Shaping a nanobody against an archaeal lipid A 3-O-deacylase

A surface that mixes charges with aromatic rings poses a double problem: a binder has to cover the nonpolar groups while giving the polar ones partners to replace the water they lose. The target here, an archaeal lipid A 3-O-deacylase, presented such a surface to a nanobody. All structures and binding effects below were computed rather than measured, and they may be mistaken.

The target sequence, possibly a single domain of the protein: MRKGNIYGKIPKKLPKELFNTIISGNKIKIERIVSKKHKSPKGYWYDQNENEFVMILKGNAELTFIVNKKFKKLKMRKGNYVNIPSHLKHRVDKTSKETVWLAIFY

The starting nanobody, numbered sequentially rather than by an antibody scheme: QVQLQESGGGLVQAGGSLRLSCAASEHTISVGALGWFRQAPGKEREFVAAINWSGGNTYYADSVKGRFTISRDNAKRTQYLQMSSLKPEDTAVYYCAAGKFSYRLFYDNAYDYWGQGTQVTVSS

On the target, strands carried F19, K29, E31 and F105, while loops supplied P41, Y44, Y46 and a polar stretch from D47 to E50. The nanobody met this site mainly through its third binding loop, CDR3. Each trial mutated the current lead, meaning the best design up to that point.

Trial 1 made K100G+Y103W in CDR3. Binder K100 had grazed target S24, G25 and N26, while Y103 had hydrogen-bonded to target K29 and E31 and lain against Q48 and F105. Predicted binding was reduced, and no reliable bound arrangement emerged. The larger ring may have crowded its site, or glycine may have loosened the loop.

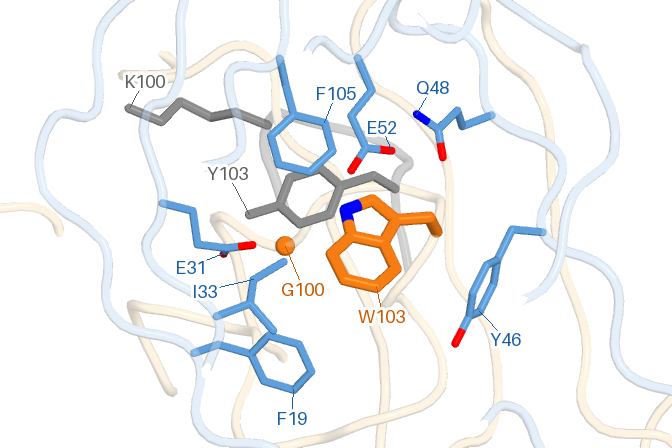
K100G+Y103W near target E31, Q48 and F105, with old side chains in gray, new ones in orange and target residues in blue. Each close-up shows one of several predicted models, with close polar atoms joined by dashes; the discussion ignores those that don't recur across predictions.

Trial 2 introduced S102N+R104V. The serine had hydrogen-bonded to target N49 and E50, and the arginine had formed a salt bridge with target E31 while resting on F19 and Y46. The variant underperformed in silico and could not be placed with confidence. Valine has neither the reach nor the charge to pair with E31, a plausible cause, although asparagine could also have contributed.

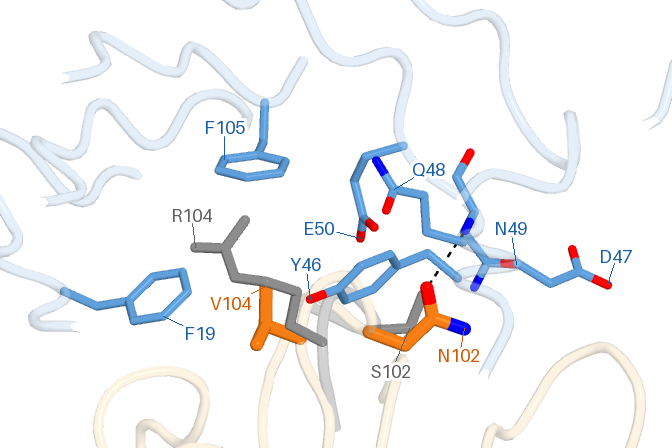
S102N+R104V with target F19, Y46, N49 and E50.

Trial 3 combined F101K+Y103D. Binder F101 had packed against target K27, I28, K29 and E50, and Y103 against K29, E31, Q48 and F105. The pair was predicted to be damaging, and the binding geometry was uncertain. Losing both rings probably cost packing, and aspartate may have been repelled by target E31.

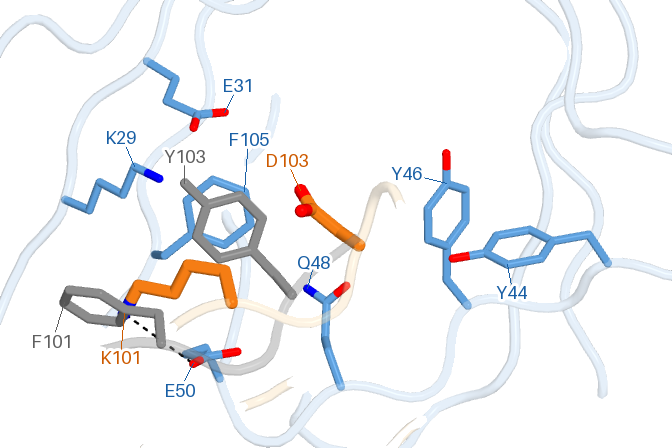
F101K+Y103D beside target K29, E31, E50 and F105.

In trial 4, S54N+Y107K replaced a CDR2 serine hydrogen-bonded to target N49 and a CDR3 tyrosine lying on target F19. Predicted binding was essentially unchanged, so neither mutation was kept. N54 only brushed N49, K107 still lay on F19, and binder N109 gained a hydrogen bond to target E31. The methylene chain of lysine may have stood in for the ring.

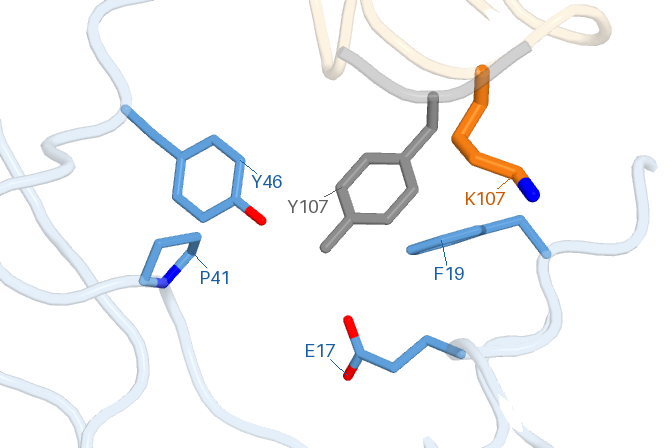
Y107K near target F19, P41 and Y46.

Trial 5 made Y103H alone, replacing the tyrosine that bonded to target K29 and E31. The modelled interface improved, and this design became the current lead. H103 kept the hydrogen bond to E31 and the packing against target K29, Q48 and F105, but no longer bonded to K29. A smaller polar ring perhaps fitted more comfortably here, which would explain a gain despite a lost hydrogen bond.

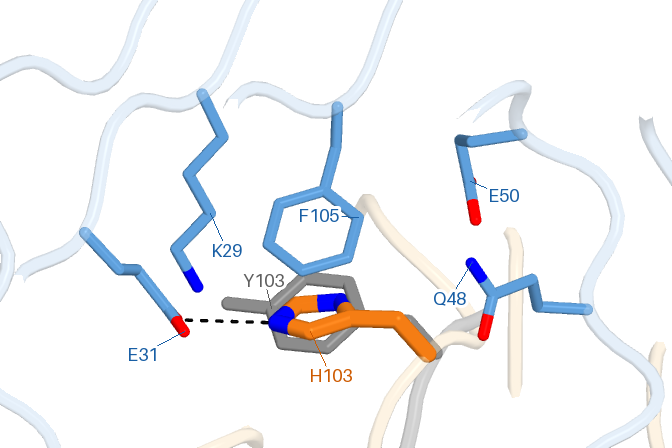
Y103H among target K29, E31, Q48 and F105.

Trial 6 applied Y59H+F101Y+S102G+F106T. In CDR2, Y59 had rested on target Y44. F101 had touched target K27 through K29, E50 and F105, S102 had bonded to target N49 and E50, and binder F106 had covered target P41 and Y44. Predicted binding was sharply reduced, with no dependable model of the complex. Removing the serine hydroxyl while altering so much aromatic packing may have been too disruptive, but no single mutation could be blamed.

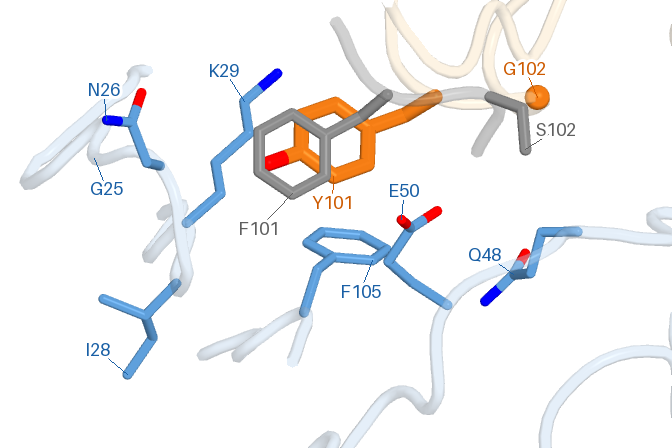
F101Y+S102G with target I28, K29, E50 and F105.

Trial 7 paired K100Y+R104A. The lysine had made only glancing contacts, whereas the arginine had lain on target F19 and paired with E31, close to the like charge of K29. The variant underperformed severely in silico, and its position on the target was unresolved. Any relief of repulsion from K29 was apparently outweighed by losing the salt bridge and packing, or by adding tyrosine at 100.

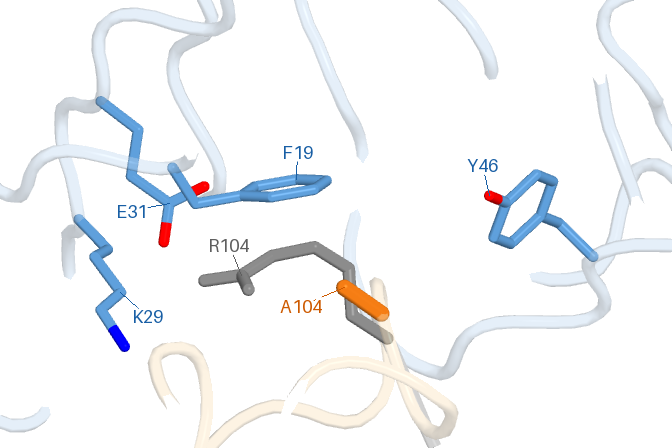
R104A beside target F19, K29, E31 and Y46.

Trial 8 made R104V+Y107W, at residues that both touched target F19, with the arginine also bridging to E31. Predicted binding was reduced, and the new contacts could not be assigned reliably. Every variant lacking R104 had now fared poorly, which suggested that the arginine mattered, although it was never changed alone.

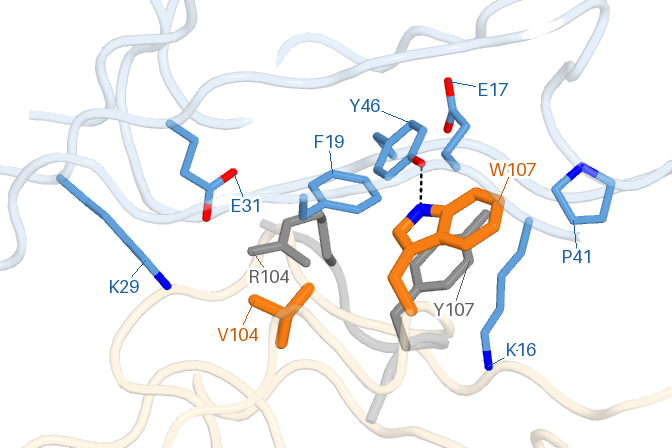
R104V+Y107W near target F19, E31, P41 and Y46.

In trial 9, K100L+H103N replaced the loosely engaged lysine and the histidine bonded to target E31. The combination was predicted to be damaging and gave no trustworthy complex. Asparagine can mimic some of the hydrogen bonding of histidine, but it may have packed less well against target K29, Q48 and F105. The effect of leucine could not be separated out.

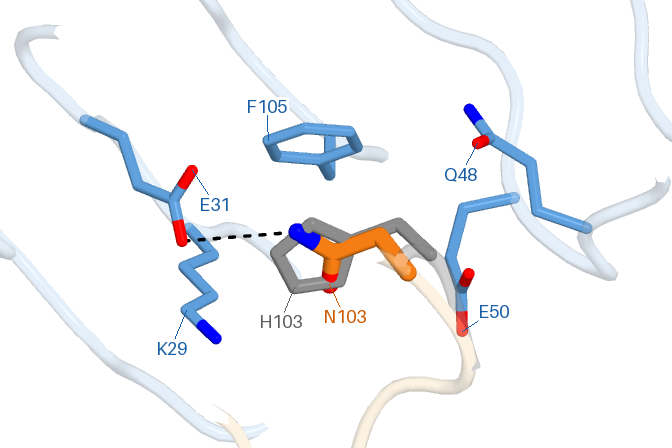
H103N with target K29, E31, Q48 and F105.

Trial 10 introduced K100R+F106I. K100 had skimmed target S24 through N26 and E50, and binder F106 had covered target P41 and Y44. The variant outperformed the current lead in silico and replaced it. R100 hydrogen-bonded to S24 and the backbone of G25, I106 preserved the packing, and binder framework residue E44 gained a salt bridge to target K16. The broad guanidinium group of arginine plausibly reached oxygens that lysine had missed, though either mutation could have helped.

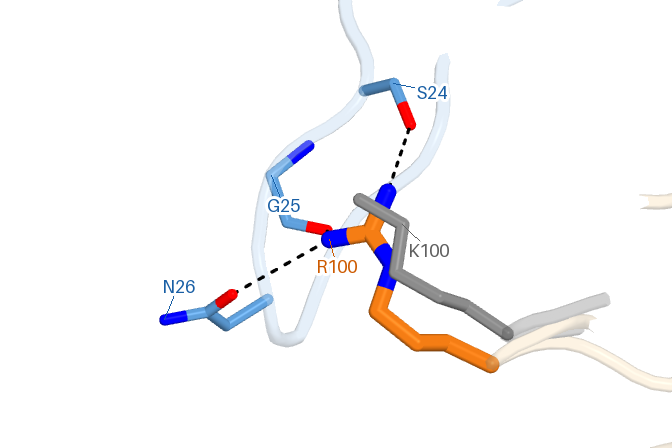
K100R beside target S24, G25 and N26.

Trial 11 made N109Q+A110Y further along CDR3. N109 had packed against target F19, bonded to its backbone, and used its own backbone to bond to target K29, which A110 just touched. Predicted binding was greatly reduced, and no convincing placement was found. Both side chains grew, so this stretch of the loop may have had little spare room.

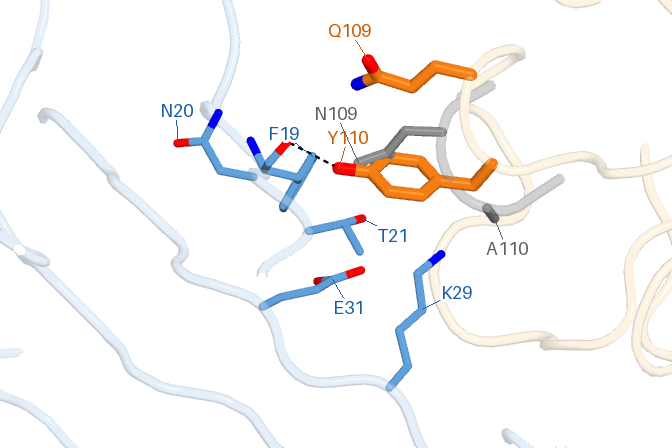
N109Q+A110Y near target F19, T21 and K29.

Trial 12 tested I106A+N109S, shortening the side chains that met target P41 and Y44 and target F19, respectively. The modelled interface deteriorated. A106 made no lasting contact, and S109 only grazed F19 and K29. Binder E44 also lost its bridge to target K16, S102 a hydrogen bond to N49, and R104 its packing on Y46. The shorter side chains probably left the loop less firmly seated.

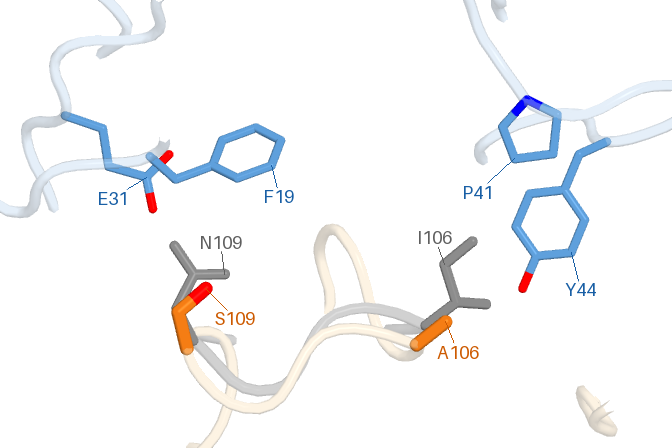
I106A+N109S with target F19, P41 and Y44.

Trial 13 combined S54K+Y59R+S102T+A110G. S54 had bonded to target N49, Y59 had lain on Y44, S102 had bonded to N49 and E50, and A110 had brushed K29. The set was predicted to be advantageous and was carried forward whole. R59 stayed on Y44 and added a hydrogen bond to the backbone of target W45, T102 retained most of the serine's bonds, and K54 and G110 made only faint contact. Binder N52 and N57 lost hydrogen bonds to target D47, and the bridge to target K16 disappeared, so the contacts did not clearly explain the gain.

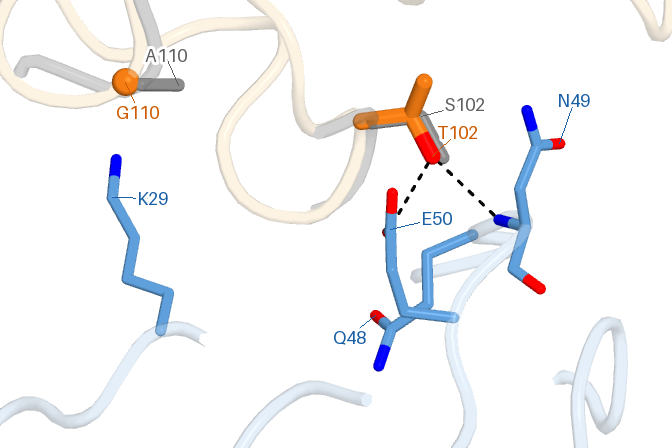
S102T+A110G near target K29, Q48, N49 and E50.

In trial 14, R59K replaced the arginine that lay on target Y44 and bonded to the W45 backbone. It was predicted to be tolerated without benefit, and R59 stayed. Lysine reproduced both contacts, while elsewhere the bridge to target K16 returned and binder R100 lost a hydrogen bond to target N26. Either long, basic side chain seemed to serve.

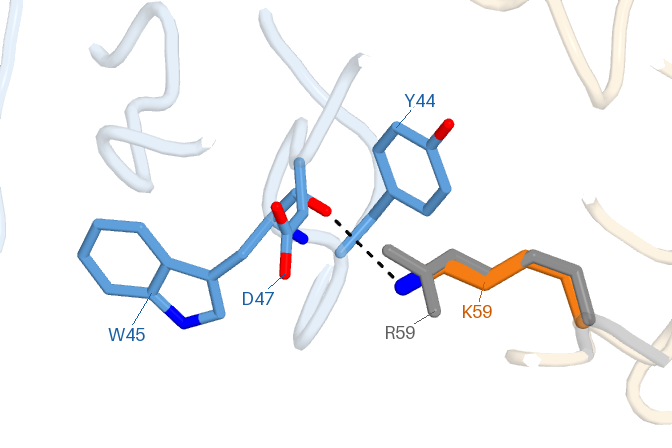
R59K beside target Y44, W45 and D47.

Trial 15 made F101A+T102G. The phenylalanine had nestled against target K27 through K29, E50 and F105, and the threonine had bonded to target E50 and the N49 backbone. Predicted binding was reduced by a wide margin, and the bound geometry was uncertain. Stripping a ring and a hydroxyl from adjacent positions probably removed an anchor, and glycine may have added unwanted flexibility.

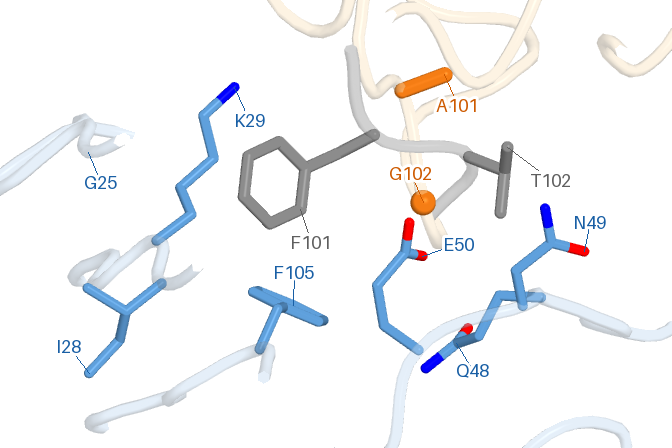
F101A+T102G laid onto the earlier design's pose, with target I28, K29, N49 and E50.

Trial 16 changed the same residues, with the same target partners, through F101H+T102S. The modelled interface deteriorated. H101 bonded to the backbone of target G25 but packed only against K29, while S102 kept the polar network at N49 and E50, and binder N109 regained a backbone bond to K29. Since serine had served in earlier leads, lost nonpolar packing at 101 was the likelier cause.

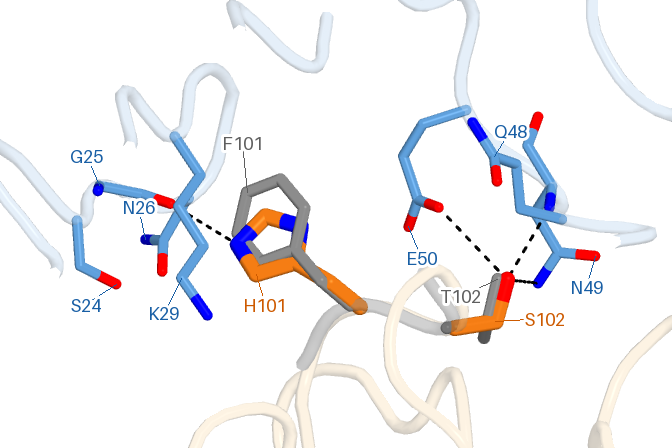
F101H+T102S among target G25, K29, N49 and E50.

Trial 17 made R59F, at the residue touching target Y44 and W45. Predicted binding was about the same, and the current lead was retained. F59 lay on Y44 without the bond to W45, and binder I106 regained packing against target P41. That hydrogen bond therefore appeared dispensable, or at least replaceable by packing.

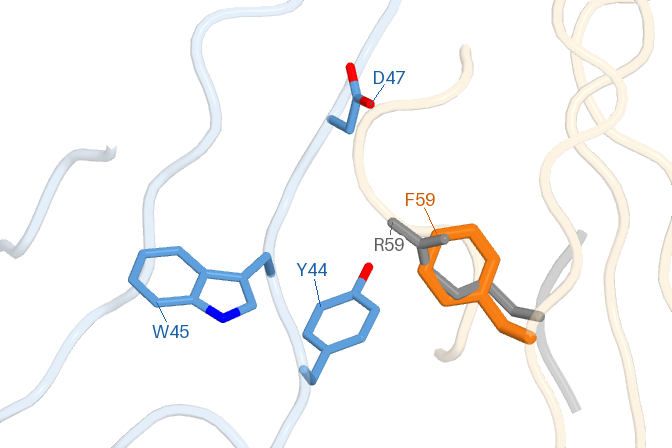
R59F with target Y44, W45 and D47.

Trial 18 introduced G32K+Y107W. G32, in CDR1, had made no persistent contact, and Y107 had touched only target F19. Predicted binding was improved, and both mutations were kept. W107 spread across target F19, P41, Y44 and Y46, while K32 merely brushed N49. Binder R104 gained a hydrogen bond to Y46, and the bridge to target K16 returned. The broad indole ring probably supplied the gain by covering this nonpolar patch, though it was not tested alone. This also pointed to R104V as the likely liability in trial 8.

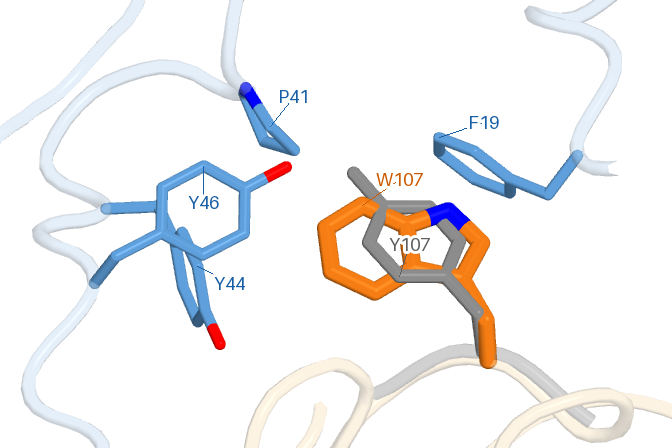
Y107W beside target F19, P41, Y44 and Y46.

Trial 19 made N57S in CDR2, where the asparagine had lightly touched target D47. The mutation was predicted to be tolerated but offered no advantage and was not adopted. S57 had no stable target contact, suggesting that little had been at stake there.

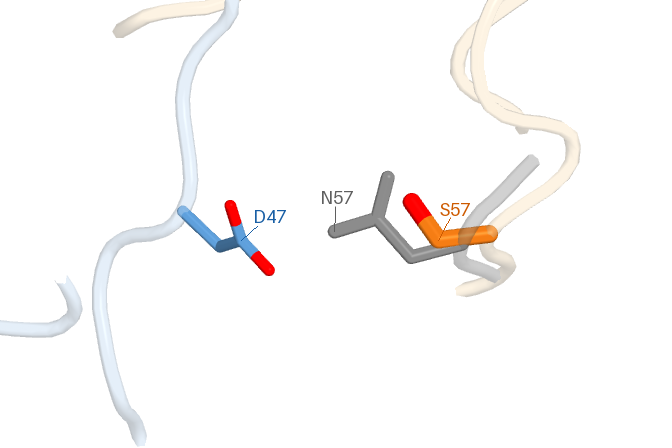
N57S near target D47.

The best design overall came from trial 18 and far outperformed the starting nanobody in silico, although confidence in its modelled interface was only moderate. It carried G32K+S54K+Y59R+K100R+S102T+Y103H+F106I+Y107W+A110G.

Its sequence: QVQLQESGGGLVQAGGSLRLSCAASEHTISVKALGWFRQAPGKEREFVAAINWKGGNTRYADSVKGRFTISRDNAKRTQYLQMSSLKPEDTAVYYCAAGRFTHRLIWDNGYDYWGQGTQVTVSS

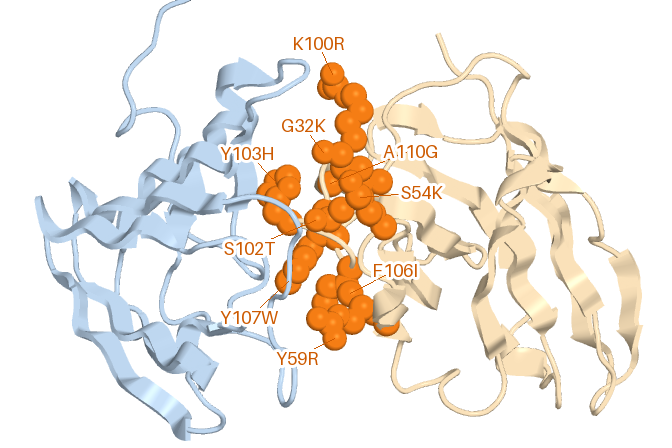
The whole final complex, with the target in pale blue, the binder in pale orange and side chains that differ from the start as orange spheres.

The predictions favored a binder whose CDR3 matched both the polar and the nonpolar parts of the site. Around target E31, they favored a compact, hydrogen-bonding ring at binder position 103, best supplied by histidine, and an arginine at 104 for the salt bridge. The better designs also had arginine at 100 to bond to target S24 through N26, phenylalanine at 101 for broad packing, and threonine or serine at 102 to engage target N49 and E50.

Over target F19, P41, Y44 and Y46, the predictions favored nonpolar coverage, with tryptophan at binder position 107 and a substantial hydrophobic residue such as isoleucine at 106. Asparagine at 109, followed by a small residue, completed the contact with F19. In CDR2, position 59 accepted arginine, lysine or phenylalanine, each able to lie on target Y44.

The predictions disfavored removing R104, replacing F101 with a small or polar residue, putting glycine at 102, shrinking 106 and 109 together, and enlarging 109 and 110 together. Most of these preferences were inferred from combined mutations, and only Y103H showed a predicted gain on its own.